Engineer: The target is a GatB/YqeY domain-containing protein from Desulfovibrionaceae: MSLIEQIDKDYITAYKAKDAVKKTVLRHLKTAIKNRMVDLKEETLSDDDVLDLVSKQIKQRKDSIEQYESAGRPELAETEAIEIKALAGYMPPELSTEELEAAVDKAIADIGASKMQDMGKVMQAIMAAHKGQVDGKALSSLVRSRLS

The starting minibinder is: SIPEILRALRDFLERFIKVAEELNAQEDPDADPDGDEEAVARDDARAAAKSALRTVYRLMRELQ

Computed backbone of the complex, before any changes:
Amino acid sequence: MSLIEQIDKDYITAYKAKDAVKKTVLRHLKTAIKNRMVDLKEETLSDDDVLDLVSKQIKQRKDSIEQYESAGRPELAETEAIEIKALAGYMPPELSTEELEAAVDKAIADIGASKMQDMGKVMQAIMAAHKGQVDGKALSSLVRSRLS
Amino acid sequence: SIPEILRALRDFLERFIKVAEELNAQEDPDADPDGDEEAVARDDARAAAKSALRTVYRLMRELQ
Repeated sequence: MSLIEQIDKDYITAYKAKDAVKKTVLRHLKTAIKNRMVDLKEETLSDDDVLDLVSKQIKQRKDSIEQYESAGRPELAETEAIEIKALAGYMPPELSTEELEAAVDKAIADIGASKMQDMGKVMQAIMAAHKGQVDGKALSSLVRSRLS
Repeated sequence: SIPEILRALRDFLERFIKVAEELNAQEDPDADPDGDEEAVARDDARAAAKSALRTVYRLMRELQ
């Protein structure tokens, strides 16, 4: 079953269950998928394309939490956090600390990275290989520690 | 001024989202979710309004 098919099924389930959070989140995601298909002139999207959309929506909401808390609106930040949790269910599992360390060490070795100027290339390689599975702050901290 | 415009947009979007949520709460859960074109359009508009609200808060912070 493709991610699009799973998202469509989950939307109907959430709608019938009156799960307002999942209904809203999945409706927005379905609209983004439809808009992307129109932009690409495609009748469907790959799971990788769908994961890109989900990842963008998670990042947007993570950024908004900071804005809402800074503005003294923690109730809006809490709503965003709940929506992130619903979206995260479609993402592949995050790499464990051990898996991330191994991936970083391998990428450094493969690239021949030795200096801080190589950090961007190492990070790009990790993010490309483990799309949606890596916390960017944890990754940058680890790569910085390995190359300094 | 740009800050006045952003505050007006914030206020409008928050009211719009609240009204749309109240109307969505009246939906029949046994109905076909795609069979009521007005309800589908309202859901889409609510999602767009929430996305716009996120942008307004970001811009207000950047202008401080």

All structures and binding effects here are inferred by computation, not observed.

What does the first trial, Glu27Gln + Tyr57Lys in the binder, do?

Analyst: Predicted binding is greatly reduced. In the parent sequence, loop residue Glu27 forms a salt bridge with target Lys23, while Tyr57 on helix 2 nestles against target Tyr68, Ala71, Arg73 and Leu76, hydrogen-bonding to that arginine. The variant cannot be placed reliably, so its contacts are unknown.

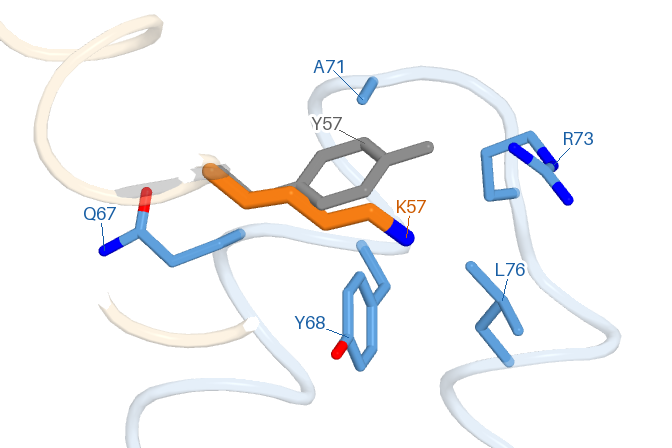
Tyr57Lys overlaid on the parent pose, with the old side chain gray, the new one orange, and target residues including Tyr68 and Arg73 blue. Dashes in these pictures mark polar contacts in a single prediction; the description keeps to bonds found in a majority of the models.

Engineer: What about Asp28Asn + Lys50Asn?

Analyst: It scores below the parent sequence. Binder loop position 28 only grazes target Tyr15 either way. On helix 2, Asn50 gives up lysine's salt bridge to target Glu83, a plausible cost, and binder Arg61 loses hold of target Gln67.

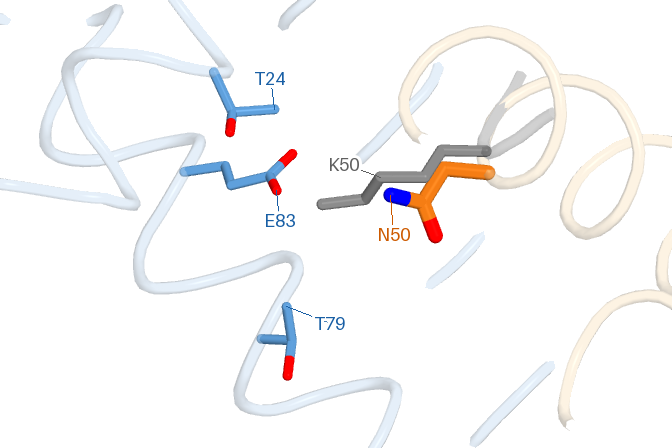
Lys50Asn with target Thr24, Thr79 and Glu83.

Engineer: And Asp34Val + Lys50Arg?

Analyst: Predicted binding is essentially unchanged, so the parent sequence stays. Binder loop position 34 makes no lasting contact in either form. Arg50 keeps the positive charge and reaches target Glu80 as well as Glu83, but binder Arg61 loses its hydrogen bond to target Gln67.

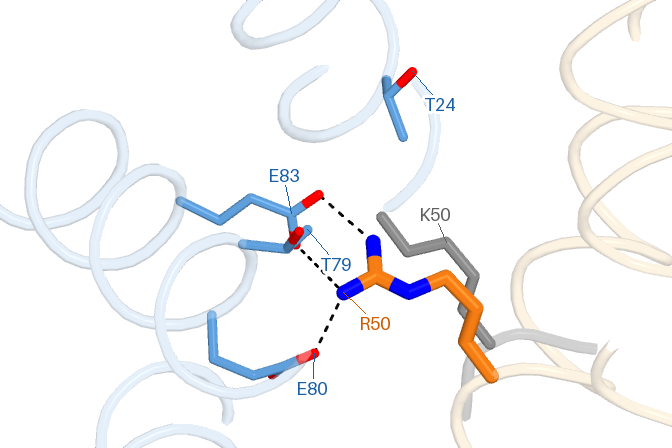
Lys50Arg with target Glu80 and Glu83.

Engineer: How does Ala47Gln + Tyr57Lys fare?

Analyst: It scores far below the parent sequence, with no dependable bound structure. Ala47 on helix 2 sits against target His28, where glutamine might be too bulky. Both trials containing Tyr57Lys fare badly, suggesting that a positive charge beside target Arg73 is a poor substitute for the aromatic ring, though neither isolates that swap.

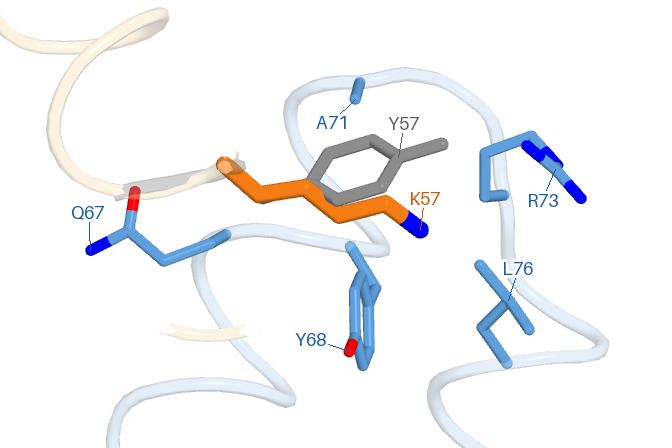
Tyr57Lys overlaid on the parent pose, with target Tyr68, Ala71, Arg73 and Leu76.

Engineer: What happens with Glu14Asp + Leu53Tyr?

Analyst: The pair is predicted to impair binding. On helix 1, the shorter Asp14 loses the salt bridge to target Arg73. On helix 2, Leu53 only brushes target Tyr68, whereas Tyr53 rests on target Leu76. That packing and new hydrogen bonds elsewhere apparently fail to compensate.

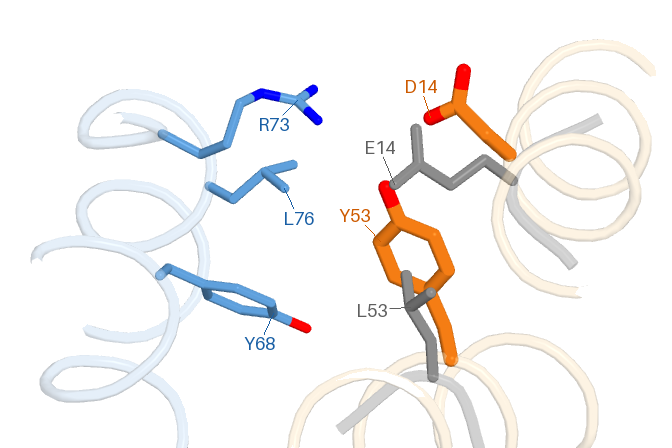
Glu14Asp + Leu53Tyr with target Tyr68, Arg73 and Leu76.

Engineer: And Glu27Tyr + Arg58Gln?

Analyst: Predicted binding is sharply reduced. The swaps remove the loop charge that pairs with target Lys23 and the helix 2 arginine lying against target Gln67. No trustworthy pose emerges to show which matters more.

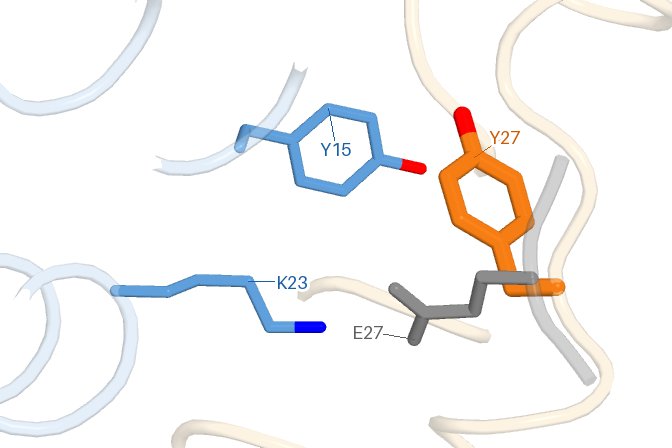
Glu27Tyr overlaid on the parent pose, with target Tyr15 and Lys23.

Engineer: What does Asp44Trp + Lys50Leu do?

Analyst: It scores about level with the parent sequence and is not kept. Binder position 44, on helix 2, trades a hydrogen bond to target Thr31 for packing against that residue and His28. Leu50 loses the bridge to target Glu83. The tryptophan's broad ring may offset that loss.

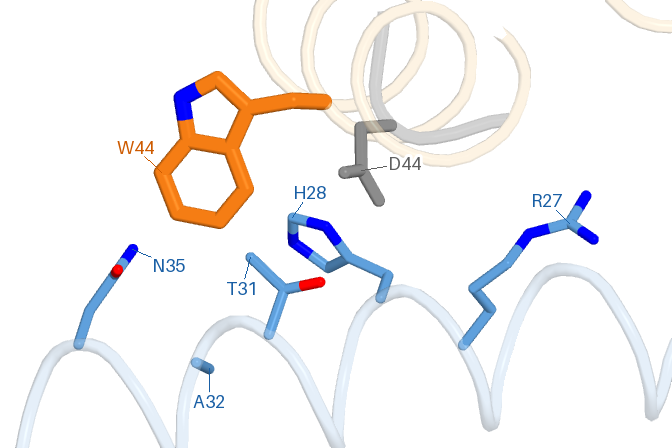
Asp44Trp with target His28 and Thr31.

Engineer: How about Asn24Leu + Glu27Tyr?

Analyst: This is predicted to impair binding severely. The binder shifts, and its position 24, on helix 1, skims target Arg27 instead of Lys23. Tyr27 has only glancing contact with target Tyr11 and Tyr15, which seems a poor exchange for the salt bridge.

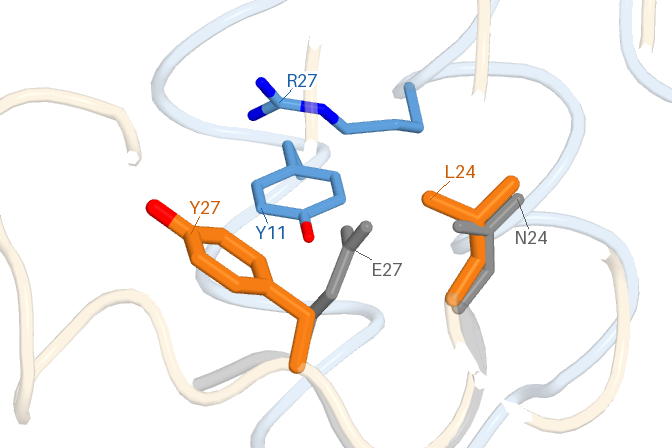
Asn24Leu + Glu27Tyr with target Tyr11 and Arg27, the old binder overlaid on the new pose.

Engineer: And Ala25Pro + Arg54Met?

Analyst: Predicted binding is about the same, and neither swap is kept. Pro25 on helix 1 loses a faint contact with target Lys18. Arg54 on helix 2 bridges to target Glu80 and Glu83 but sits near the positive target Arg61. Neutral Met54 instead lies against target Ser64, Gln67 and Tyr68, so packing and relieved repulsion may balance the lost bridges.

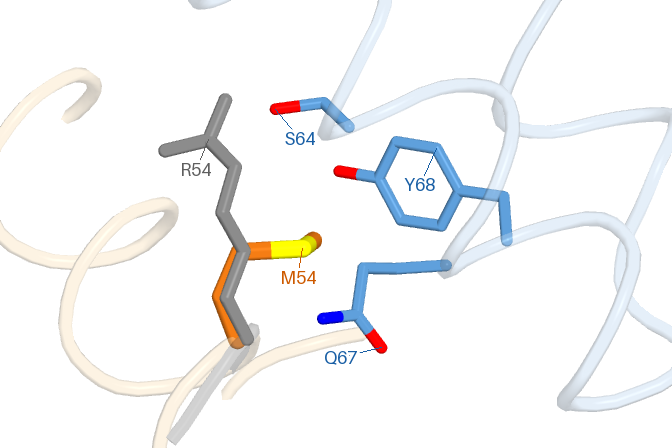
Arg54Met with target Ser64, Gln67 and Tyr68, the old binder overlaid on the new pose.

Engineer: What about Pro33Phe + Arg54Glu?

Analyst: It scores below the parent sequence. In the binder's loop, Phe33 moves its packing from target Tyr11 to Ile12, keeping Tyr15. Glu54 hydrogen-bonds to target Ser64 but forfeits arginine's bridges. Met54 loses those too without a net penalty, so they are an incomplete explanation.

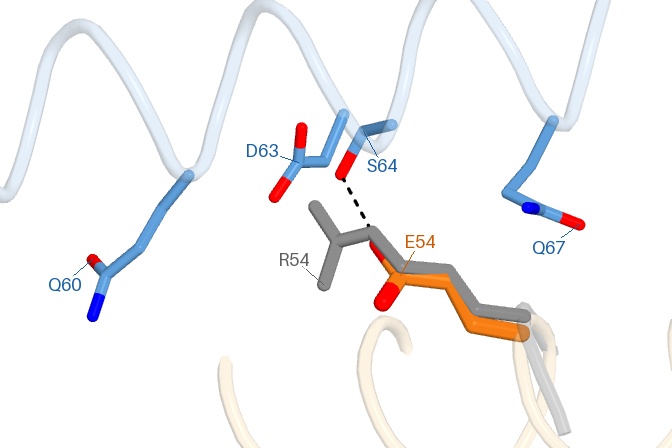
Arg54Glu with target Ser64 and Gln67, the old binder overlaid on the new pose.

Engineer: How does Glu37Pro + Asp43Ala fare?

Analyst: Predicted binding is improved, and this becomes the parent sequence. Both swaps are on helix 2: position 37 has no steady partner, and position 43 leans on target Arg27 before and after. The contacts don't explain the gain. Proline might steady the beginning of the helix.

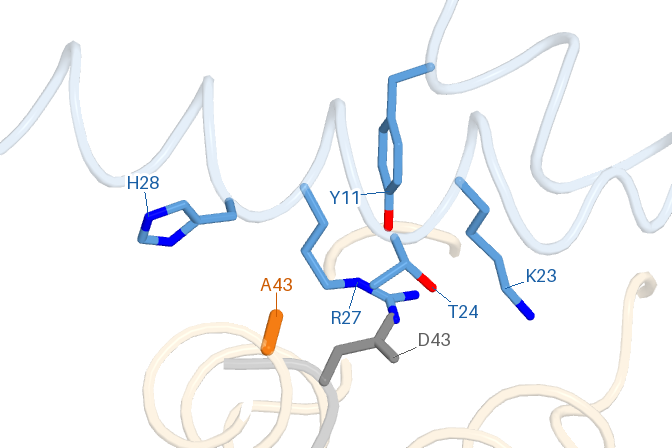
Asp43Ala with target Thr24, Arg27 and His28.

Engineer: From there, what does Asp32Gln + Pro33Leu do?

Analyst: Predicted binding is reduced. Binder Gln32 gains hydrogen bonds to target Tyr11 and Tyr15, while Leu33 leaves target Tyr11 for Ile12. Binder Glu27 also loses its bridge to target Lys23. Proline's rigidity may help hold this loop in place.

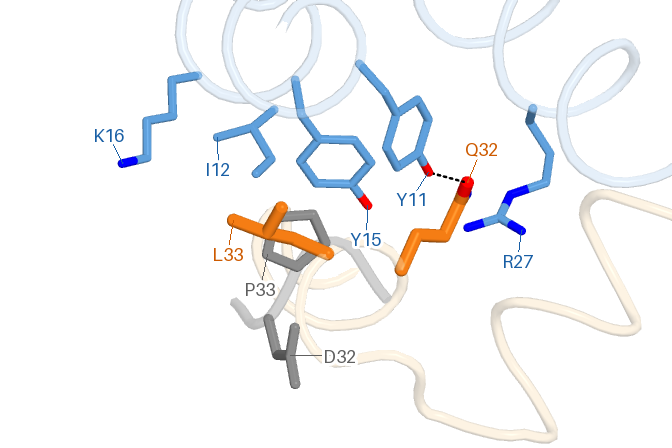
Asp32Gln + Pro33Leu with target Tyr11, Ile12 and Tyr15.

Engineer: And Glu14Leu + Glu27Ser?

Analyst: The variant scores below the parent sequence. Leu14 touches target Leu76 instead of bridging to Arg73. Binder Glu27, which now pairs with both target Lys23 and Arg27, gives way to a serine that hydrogen-bonds to the lysine. Both swaps sacrifice charge pairing, the likely cost.

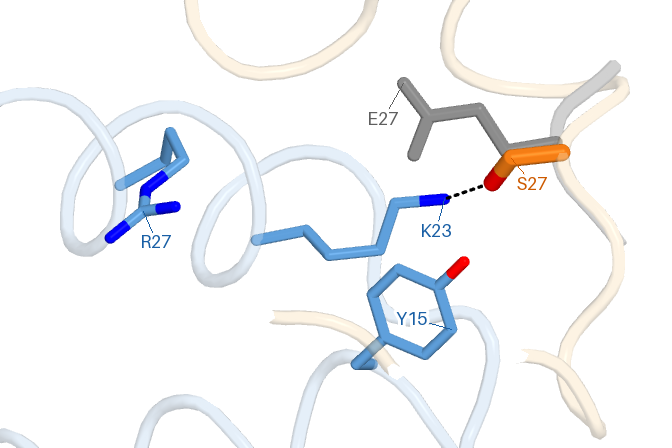
Glu27Ser with target Tyr15, Lys23 and Arg27.

Engineer: What happens with Glu27Gln + Ala39Ser?

Analyst: It is predicted to impair binding. Gln27 lies against target Tyr15 and hydrogen-bonds to Lys23, but forms no salt bridges. Glutamine is about glutamate's size, which points to charge as what matters, although Ser39 on helix 2 also loses a light touch on target Arg27.

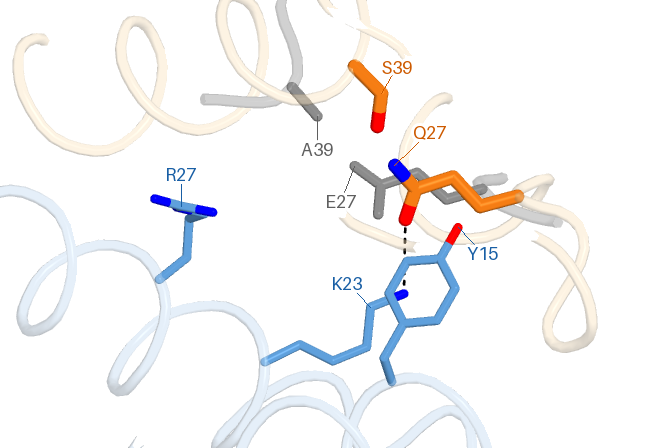
Glu27Gln + Ala39Ser with target Tyr15, Lys23 and Arg27.

Engineer: How about Ala31Phe + Val40Gln?

Analyst: Predicted binding is reduced. In the loop, Phe31 merely grazes target Tyr15, as alanine does. On helix 2, Gln40 turns marginal contacts into packing against target Arg27 and a hydrogen bond to Thr31. These contacts leave the decline unexplained.

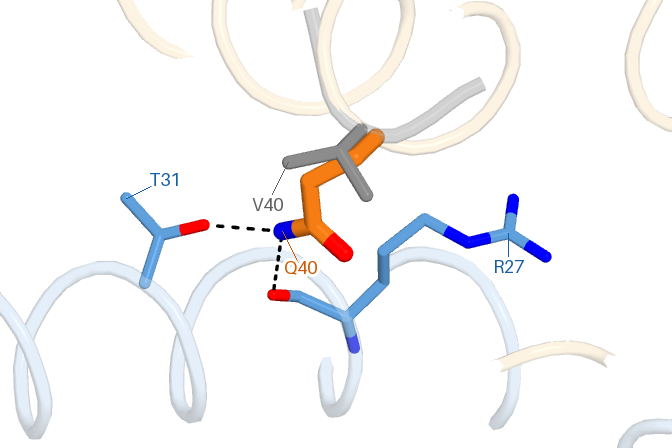
Val40Gln with target Arg27 and Thr31.

Engineer: And Ala31Gly + Met60Glu?

Analyst: This scores above the parent sequence, and both swaps carry forward. Gly31 still just brushes target Tyr15, and position 60 on helix 2 has no lasting contact either way. Glycine may ease the loop's turn, or glutamate may suit an exposed site, but the contacts show no clear cause.

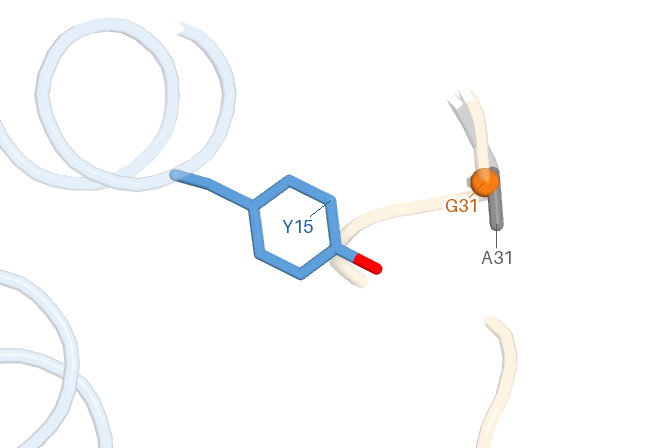
Ala31Gly with target Tyr15.

Engineer: What does Glu27Arg + Asp32Glu do?

Analyst: Predicted binding is greatly reduced. Binder position 32 stays at the fringe of target Tyr15, but reversing the charge at binder position 27 abolishes its bridges to target Lys23 and Arg27, and probably invites repulsion. New bridges from binder Asp34 to target Arg27 and Lys30 do not rescue it.

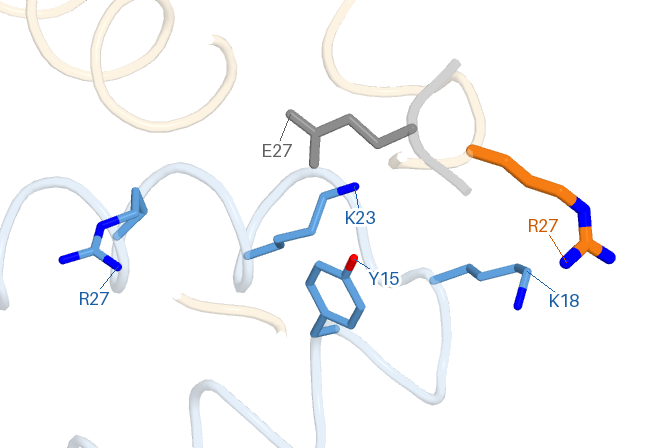
Glu27Arg with target Lys18, Lys23 and Arg27.

Engineer: What about Ala39Gln + Lys50His?

Analyst: It scores far below the parent sequence. Binder position 39 exchanges packing against target Arg27 for a hydrogen bond to Tyr15. His50, shorter and mostly neutral, loses the bridges to target Glu80 and Glu83. Since the Leu50 variant tolerates losing this charge, loop changes may contribute, including the broken bridge from binder Glu27 to target Arg27.

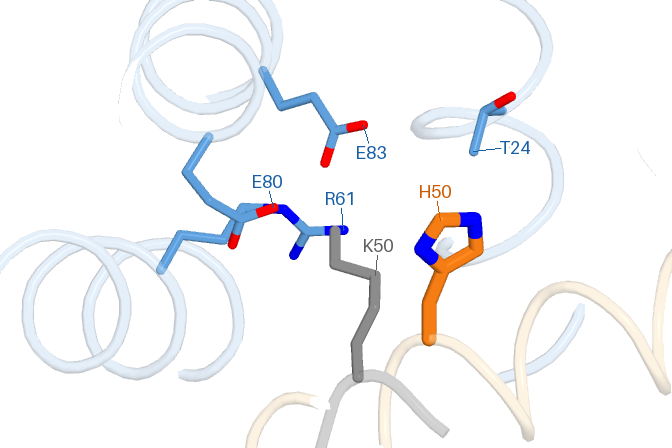
Lys50His with target Arg61, Glu80 and Glu83.

Engineer: And Ala43Asp + Asp44Ser?

Analyst: The pair is predicted to improve binding and is kept. The restored Asp43 now forms a salt bridge with target Arg27 besides resting against it, and binder Asn24 gains a hydrogen bond to the same arginine. Ser44 gives up a hydrogen bond to target His28 and most contact with Thr31. The negative charge seems better placed at 43, though the swaps are not separated.

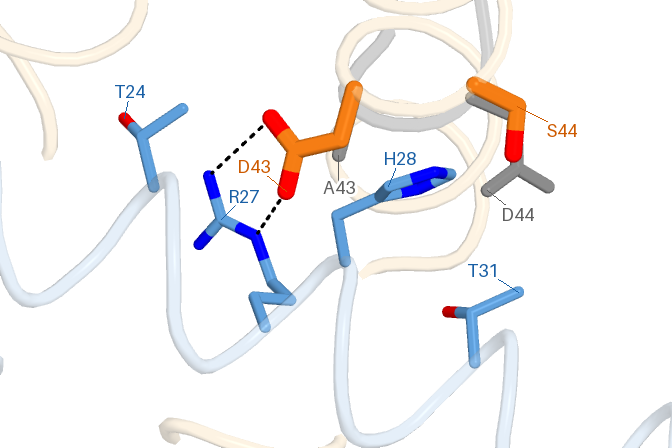
Ala43Asp + Asp44Ser with target Arg27, His28 and Thr31.

Engineer: Which design is best overall?

Analyst: That one, which scores far above the start. With position 43 back to aspartate, it carries Ala31Gly + Glu37Pro + Asp44Ser + Met60Glu: SIPEILRALRDFLERFIKVAEELNAQEDPDGDPDGDPEAVARDSARAAAKSALRTVYRLERELQ

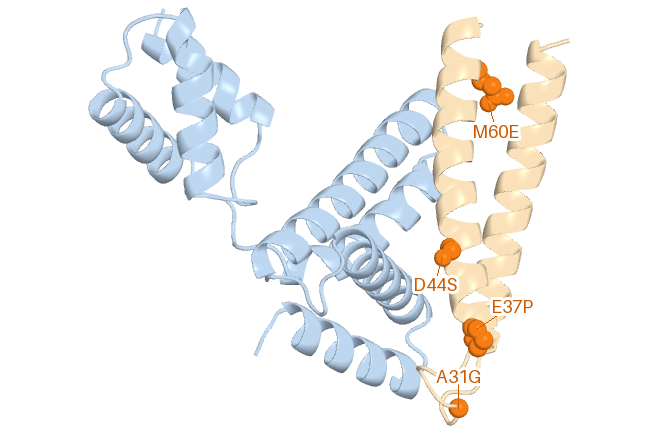
The final complex, with the target pale blue, the binder pale orange, and side chains that differ from the start as orange spheres.

Engineer: What does this target want from a binder?

Analyst: The predictions favor acidic side chains facing its basic ones: binder Glu27 at target Lys23 and Arg27, binder Asp43 at that same arginine, and binder Glu14 at target Arg73. They also favor tyrosine at binder position 57, against target Tyr68, Ala71 and Arg73, and proline at binder position 33, against target Tyr11 and Tyr15. Lysine or arginine at binder position 50 suits target Glu80 and Glu83, although leucine is tolerated alongside Trp44. Binder positions 44 and 54 appear more accommodating.

They disfavor neutralizing or reversing binder Glu27, replacing Glu14 or Pro33, and putting lysine at 57, though every swap comes paired with another. Extra contacts alone do not ensure better predicted binding, and some gains come with little change at the interface, so the binder's own loop and helix preferences probably matter too.